# Replacements in a nanobody against EngB

The target was the probable GTP-binding protein EngB from Tepidimonas.

Target sequence: MDHTPPSPAQAHAWLHTARFLTEAPQLRDLPVLSVPEIAFVGRSNAGKSTCINTLAQQRQLAFASKMPGRTQSIVLFAVGKQGTTDAVLADLPGYGYAAVPQAAKRRWQQVMANYLVSRPNLRAVVLLADARLGLTELDEALLDVIRPRVEQEMPFLVLLTKADKLSRQEQAKALSVARLQTRGGDAMLFSALKRIGVDEVAQRLWQWGRPAP

Starting nanobody, numbered sequentially along the chain: QVQLVESGGGLVQAGDSLRVSCAGSGFTFRRYVMGWFRQAPGKEREFVASIISTKFKFYADSVRGRFTISRDNAESMMYLQMNSLKPEDTAVYYCAALKYGGGGVFGEENYAYWGQGTQVTVSS

Modelled complex:
């Protein structure tokens, strides 16, 4: 059971149960949890909130600040039918937003690095990168942070977002480059608008949200 | 067997600089968060600084701007450069290593491996 992929409909129904659990400015303020946690990371303009909302089939579950300087938090969403918590989705603050002061950027990068390295129940990381840009220097820095966990079998997935903006040839190139940057790791094309990769990601999240065998 | 060995402690005057070092062996150094803690006489051990990879550095407020943590993964070494030393910096300085997934860089209870410490004494 725990290794059989669900249908897309089953995965989406499960993700549709997502609801706000808590938010905190840093790791030490988060609750201690034992269920699988799946973190979403990426630059502030990479479409992370849209991705989470599309996967959960909820318009306003996750929010992205459109105004510079808005307070940044780690936001947890519980997932599970009938009020149970099978897993948690973690929406980490976007990074690399140009209008934010340098000190605030540095602090949030430090908060994210501490979380990614230290969170005991972290099961998987989803990195969102705009397909037109690929992985930026900051994305690669965070990949280097989590590499020891990935080497010890933590799942890691790059979602190349806004793939509908690229031709098929450009999509294939972006995917090939991303796989090289992750040293043969997982990468997928994604578009909320055209629903590219939506079902496949939902199925991955369901599988990662299961108890360890 | 994991070993962490500090060196470079000593007696200095207020305003001086000192660099302490930590040599790691028996584990894959680059796969650990490294940290410095200190314990003054009669006080509990407190966080000083921590470093994830080579880029993400964390400091206690009392040392921010004066101390710089760094590491050399190829040589399995961590360093703490201590500038503008004050008598209140007098302590035994401990090197520590944190396994990934261990609960955060600030809590001493999260660090799995510890050195024996090196004494730093700052006279007025």
């Amino acid at each position: 059971m725990d290794h059989t992929p669900p249908s897309p409909a089953q995965a989406h129904a499960w993700l549709h149960t997502a609801r706000f659990l808590t938010e905190a400015p840093q790791l030490r303020d988060l609750p201690v949890l034992s269920v699988p946690e799946i973190a979403f990371v990426g630059r502030s303009n990479a479409g992370k909130s849209t991705c989470i909302n599309t996967l959960a089939q909820q318009r306003q579950l996750a929010f992205a600040s459109k105004m510079p300087g808005r307070t940044q938090s780690i936001v947890l969403f519980a997932v599970g039918k009938q009020g149970t918590t099978d897993a948690v989705l973690a929406d980490l603050p976007g990074y690399g937003y140009a209008a934010v002061p340098q000190a605030a950027k540095r602090r949030w990068q430090q908060v994210m690095a501490n979380y990614l390295v230290s969170r005991p129940n972290l099961r998987a990381v989803v990195l969102l990168a705009d397909a037109r840009l690929g992985l930026t220097e900051l994305d690669e820095a965070l990949l280097d942070v989590i590499r020891p966990r990935v080497e010890q079998e933590m799942p890691f997935l790059v979602l190349l977002t806004k793939a509908d903006k690229l031709s098929r040839q450009e999509q294939a190139k972006a995917l090939s480059v991303a796989r090289l940057q992750t040293r043969g790791g997982d990468a997928m094309l994604f578009s909320a608008l055209k629903r590219i990769g939506v079902d496949e990601v939902a199925q991955r999240l369901w599988q990662w949200g299961r108890p360890a065998p | 067997q994991v070993q962490l060995v500090e060196s470079g402690g000593g007696l200095v005057q207020a305003g001086d600089s000192l660099r302490v070092s930590c040599a790691g062996s028996g584990f894959t150094f680059r796969r650990y968060v490294m940290g410095w803690f200190r314990q003054a006489p009669g006080k509990e051990r407190e966080f000083v600084a921590s470093i994830i990879s080579t880029k993400f550095k964390f400091y206690a407020d009392s040392v921010r701007g004066r101390f710089t943590i760094s590491r050399d993964n190829a040589e399995s070494m961590m360093y703490l450069q201590m500038n503008s030393l004050k008598p209140e910096d007098t302590a035994v300085y401990y090197c520590a290593a944190l396994k990934y997934g261990g609960g955060g860089v600030f809590g001493e209870e999260n660090y799995a491996y510890w050195g024996q410490g090196t004494q730093v004494t700052v006279s007025s």

All structures, and each verdict on whether a replacement strengthened, weakened or maintained binding, were computed rather than measured.

## CDR2 and the CDR3 loop

The first round combined I52Q and G101R. In the starting nanobody, Ile52 rested against the target's Ala113, Val117 and Val145, while Gly101 shared a main-chain hydrogen bond with Val117. The variant ranked far lower, leaving the starting design as the incumbent. It could not be placed reliably on EngB. A polar amide on a hydrophobic patch or a long cation near the target's arginines could each have been responsible.

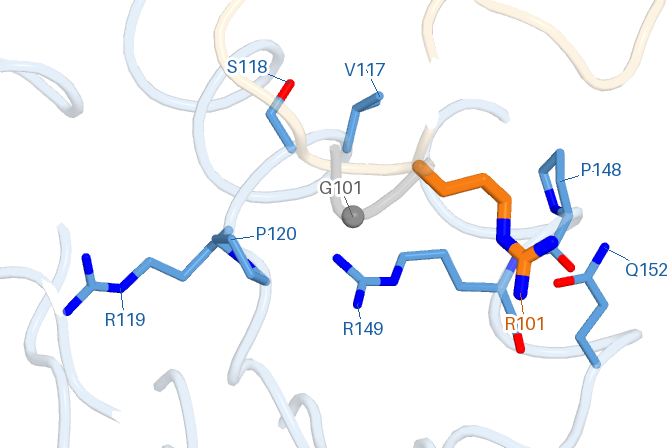
G101R laid onto the earlier design's pose, with the old residue gray, the new one orange and target residues, including Val117, Arg119 and Arg149, blue. Dashes in these pictures mark polar contacts in a single prediction; the description keeps to bonds found in a majority of the models.

Next, G101L and G103F replaced two glycines whose backbones hydrogen-bonded to those of the target's Val117 and Ser118. Predicted binding was reduced, and the pair was dropped. Leu101 reached EngB's Arg149, and Phe103 its Val32 and Pro120, but both hydrogen bonds disappeared. The added packing apparently did not repay the loss of close backbone pairing.

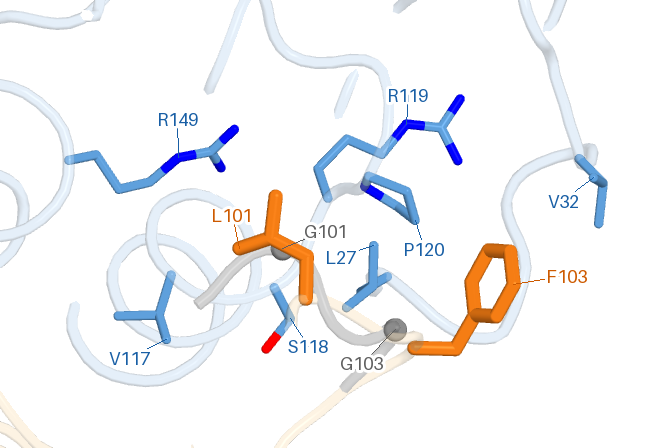
G101L and G103F with the target's Val32, Val117, Ser118, Pro120 and Arg149.

F58I and Y100A removed two aromatic rings. Phe58 had lain against the target's Gln110 and Asn114, and Tyr100 against its Val117, Pro148 and Arg149, with a hydrogen bond to the Val145 backbone. This variant came out far behind in the prediction and was discarded. No trustworthy model of the complex emerged, though lost packing surface at either position was a plausible cause.

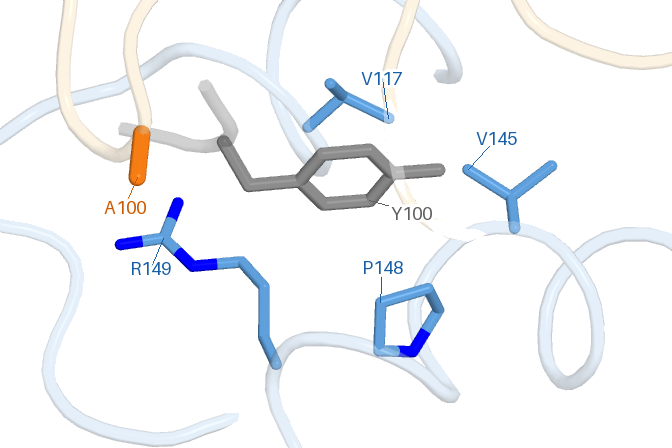
Y100A laid onto the earlier design's pose, beside the target's Val117, Val145, Pro148 and Arg149.

## CDR1 and CDR3, from EngB's Leu27 to Glu151

R31K came with G104D. Arg31 had touched the target's Pro148 and formed a salt bridge with Glu151, whereas Gly104 only grazed EngB's Leu27, Asn114 and Ser118. The pair was expected to enhance affinity, and this design became the incumbent. Lys31 kept the Pro148 contact without the salt bridge, and Asp104 settled against the target's Leu27 and Arg28, hydrogen-bonding to the latter's backbone. A carboxylate beside an arginine made chemical sense, but neither replacement was tested alone.

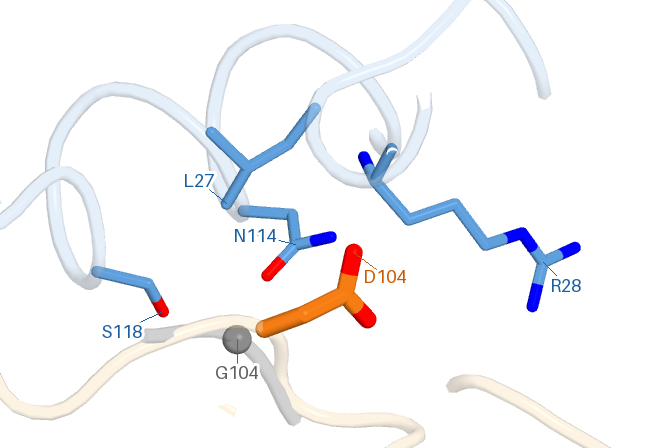
G104D among the target's Leu27, Arg28, Asn114 and Ser118.

Y100A was then paired with D104Q, altering both the ring over the target's Val117, Pro148 and Arg149 and the aspartate at its Leu27 and Arg28. Predicted binding fell sharply, so the incumbent stayed. Ala100 reached only Arg149, and Gln104 kept its neighbours but lost the hydrogen bond. The binder's Lys31, Lys57 and Val105 also shed contacts, although its Phe56 gained one, suggesting that the disturbance had spread across the interface.

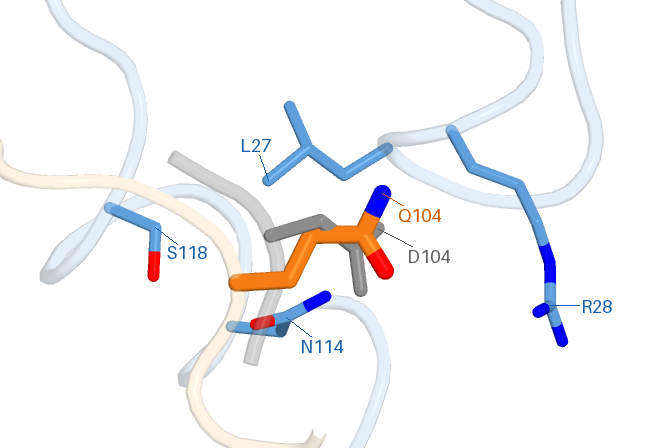
D104Q beside the target's Leu27 and Arg28.

G102A added a methyl group to a residue that only brushed the target's Ser118. Predicted binding was essentially unchanged, and the replacement was not kept. Ala102 skimmed EngB's Ser118 and Pro120, probably too lightly to matter.

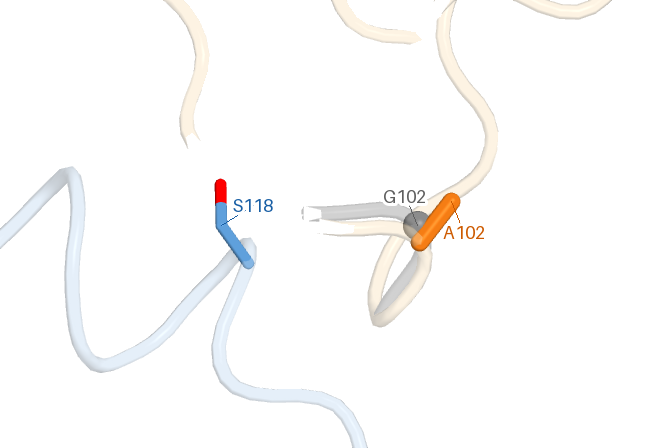
G102A near the target's Ser118.

V105Y enlarged a valine that leaned on the target's Asn114 and hydrogen-bonded to it through the binder's backbone. The variant ranked about level with the incumbent, which was retained. Tyr105 still touched Asn114 but lacked the bond, and the binder's Ile52 traded EngB's Ala113 for Asn114. Gains and losses may have cancelled.

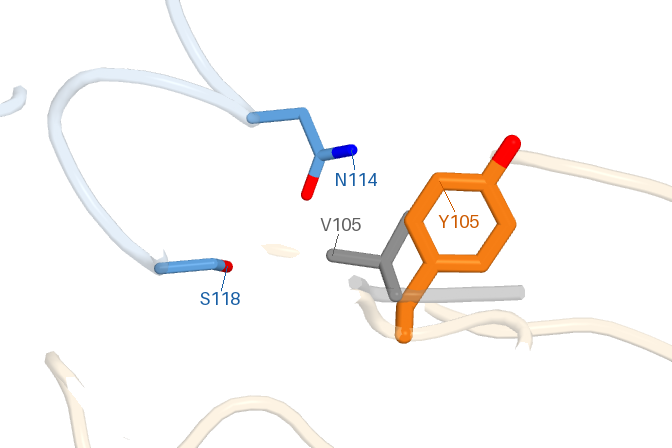
V105Y with the target's Asn114 and Ser118.

Y100G and D104Y took the ring away from the target's Val117, Pro148 and Arg149 and put one where aspartate had met its Leu27 and Arg28. The result was expected to be a much weaker binder and was set aside. Its position on EngB was too uncertain to read contacts from. An uncovered patch, a more flexible loop or crowding at position 104 could all have contributed.

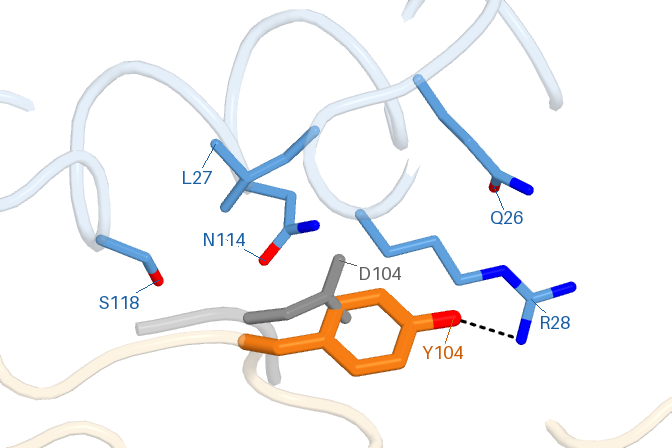
D104Y with the target's Gln26, Leu27 and Arg28.

In CDR1, V33I lengthened a valine that had scarcely reached the target's Val117. It ranked higher and was carried forward. Ile33 now sat against Val117, although the binder's Lys31 lost touch with EngB's Pro148. The extra carbon probably filled a small gap over this hydrophobic surface.

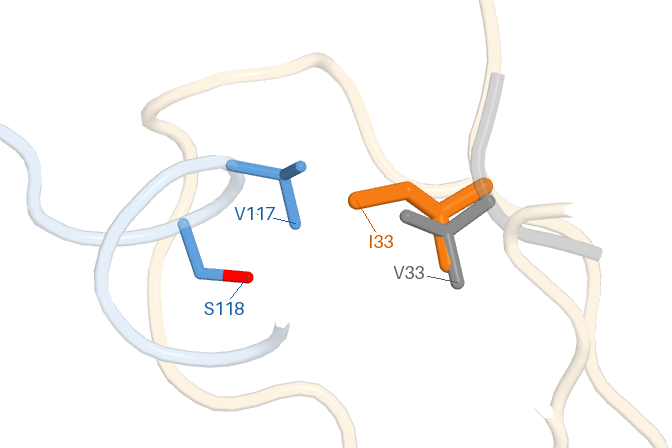
V33I beside the target's Val117 and Ser118.

## The central helices and the rim

I52W and Y100F followed. Ile52 had covered the target's Ala113, Val117 and Val145, and Tyr100 its Val117, Pro148 and Arg149. Together they were expected to reduce affinity greatly, and neither was kept. Phe100 retained the tyrosine's partners, while Trp52 exchanged Val145 for EngB's Asn114. The binder's Phe56 lost packing and its Lys57 a hydrogen bond, though its Lys55 and Asp104 gained salt bridges. The bulky indole may have displaced CDR2, but a cost from the missing hydroxyl could not be excluded.

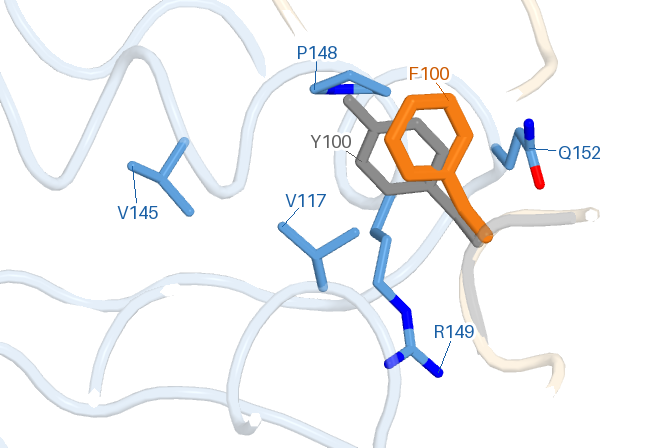
Y100F among the target's Val117, Val145, Pro148 and Arg149.

R30S and D104N neutralized two charges. Arg30 had formed a salt bridge with the target's Glu151, and Asp104 had touched its Leu27 and bonded to the Arg28 backbone. The variant came out behind in the prediction and went no further. Ser30 found no lasting partner, while Asn104 stayed on Leu27 and moved its hydrogen bond to EngB's Asn114. Poorer charge complementarity at either site might explain the decline.

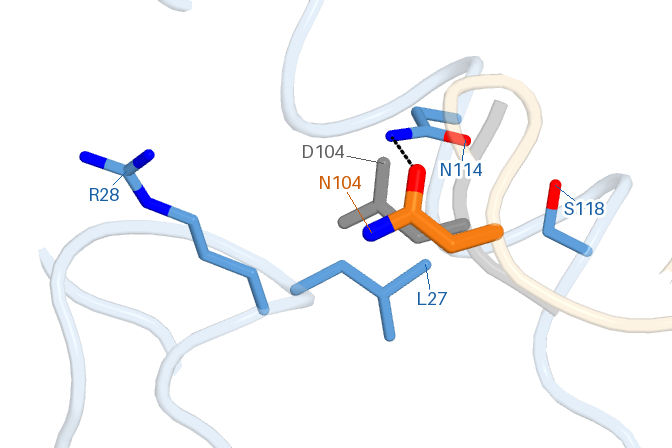
D104N with the target's Leu27, Arg28 and Asn114.

F58V shortened the side chain spanning the target's Gln110 and Asn114, and was accompanied by G102A at the fringe of its Ser118 and Pro120. Predicted binding was reduced, and the incumbent stood. Val58 reached only Gln110 and Ala102 remained peripheral, while the binder's Ile52 and Phe56 picked up contacts. Since G102A alone had been neutral earlier, losing the ring was the likelier cause.

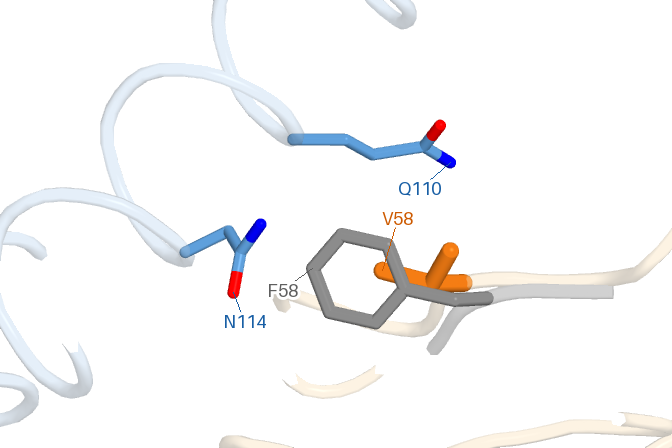
F58V beside the target's Gln110 and Asn114.

Another round joined K55G to G102A. Lys55 had made only glancing contact with the target's Glu137 and Ala141, as had Gly102 with its Ser118 and Pro120. This design ranked far higher and became the incumbent. The replaced residues' own contacts did not explain it, as Gly55 had no steady partner and Ala102 stayed marginal.

Their surroundings changed, however. The binder's Thr54 hydrogen-bonded to the backbone of EngB's Asp144 and met Pro148, and Phe58 took over the target's Ala113 from Ile52. The binder's Arg30 salt bridge and Lys57 hydrogen bond were lost. Given the earlier neutrality of G102A, glycine may have let CDR2 settle differently, though the two replacements could have cooperated.

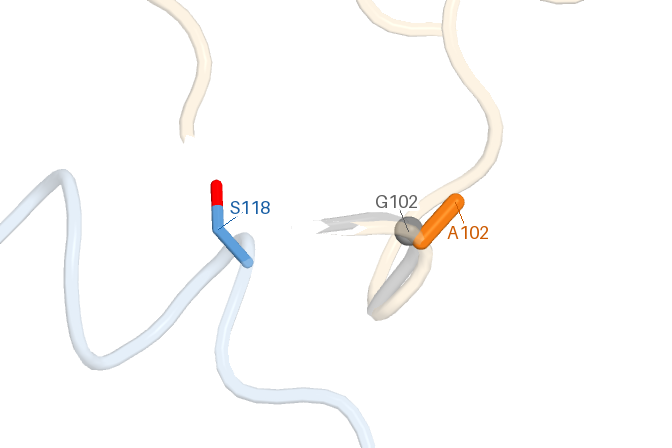
G102A next to the target's Ser118.

## CDR3 and its flanks

K99R and A112E changed two binder residues that had no persistent contact with EngB. Predicted binding was about the same, so they were not adopted. Neither Arg99 nor Glu112 engaged the target, which probably explained the indifference.

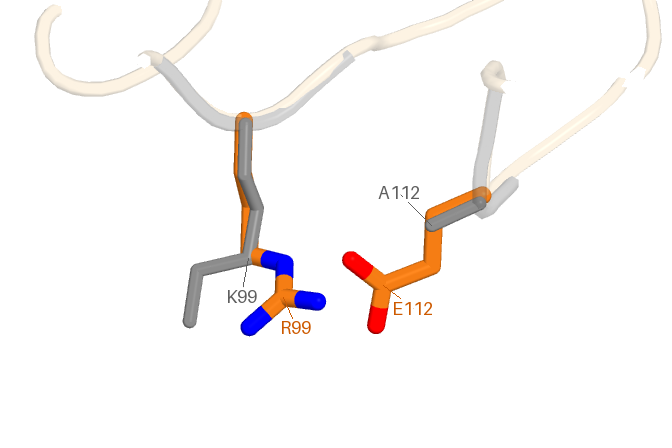
K99R and A112E, with no target residue close enough to be drawn.

Y100W enlarged the ring lying on the target's Val117, Pro148 and Arg149. The variant was expected to be a weaker binder and was rejected. Trp100 touched the same residues, so the contacts offered no explanation; perhaps the indole fitted less snugly.

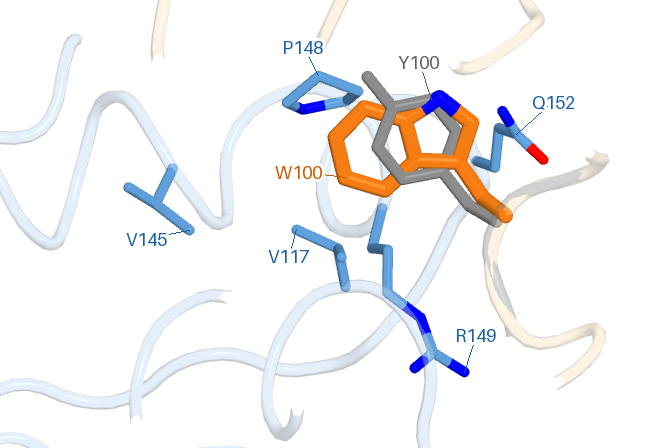
Y100W among the target's Val117, Val145, Pro148 and Arg149.

## The interface as a whole

The best design carried R31K, V33I, K55G, G102A and G104D, and came out far ahead of the start in the prediction, with a confidently modelled interface.

Final sequence: QVQLVESGGGLVQAGDSLRVSCAGSGFTFRKYIMGWFRQAPGKEREFVASIISTGFKFYADSVRGRFTISRDNAESMMYLQMNSLKPEDTAVYYCAALKYGAGDVFGEENYAYWGQGTQVTVSS

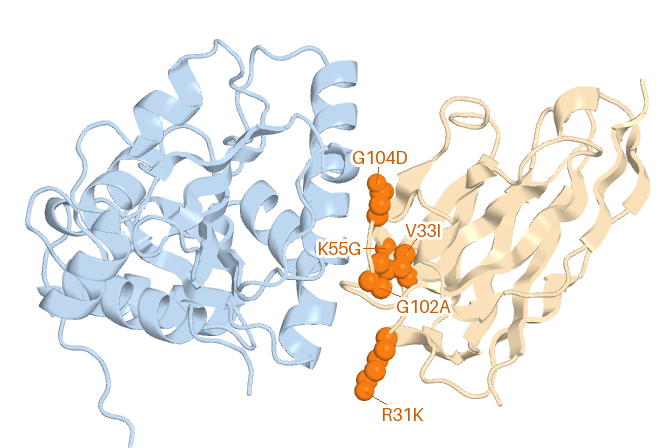
The final complex, with the target pale blue, the binder pale orange and side chains that differ from the start as orange spheres.

The predictions favored closely fitted hydrophobic cover around EngB's Val117, supplied by the binder's Ile33, Ile52 and Tyr100, with the rings of Phe56 and Phe58 along the target helix from Gln109 to Asn114. In CDR3, they favored glycines at 101 and 103, pairing with the target backbone, and aspartate at 104, which in the final model formed a salt bridge with EngB's Arg28. Glycine at binder position 55, tested alongside Ala102, went with closer engagement of Thr54.

They disfavored tryptophan at binder position 100. They also disfavored designs that removed the ring at 58 or 100, put a polar or oversized residue at 52, added bulk at 101 and 103, or gave up Asp104, although those warnings rest on paired replacements.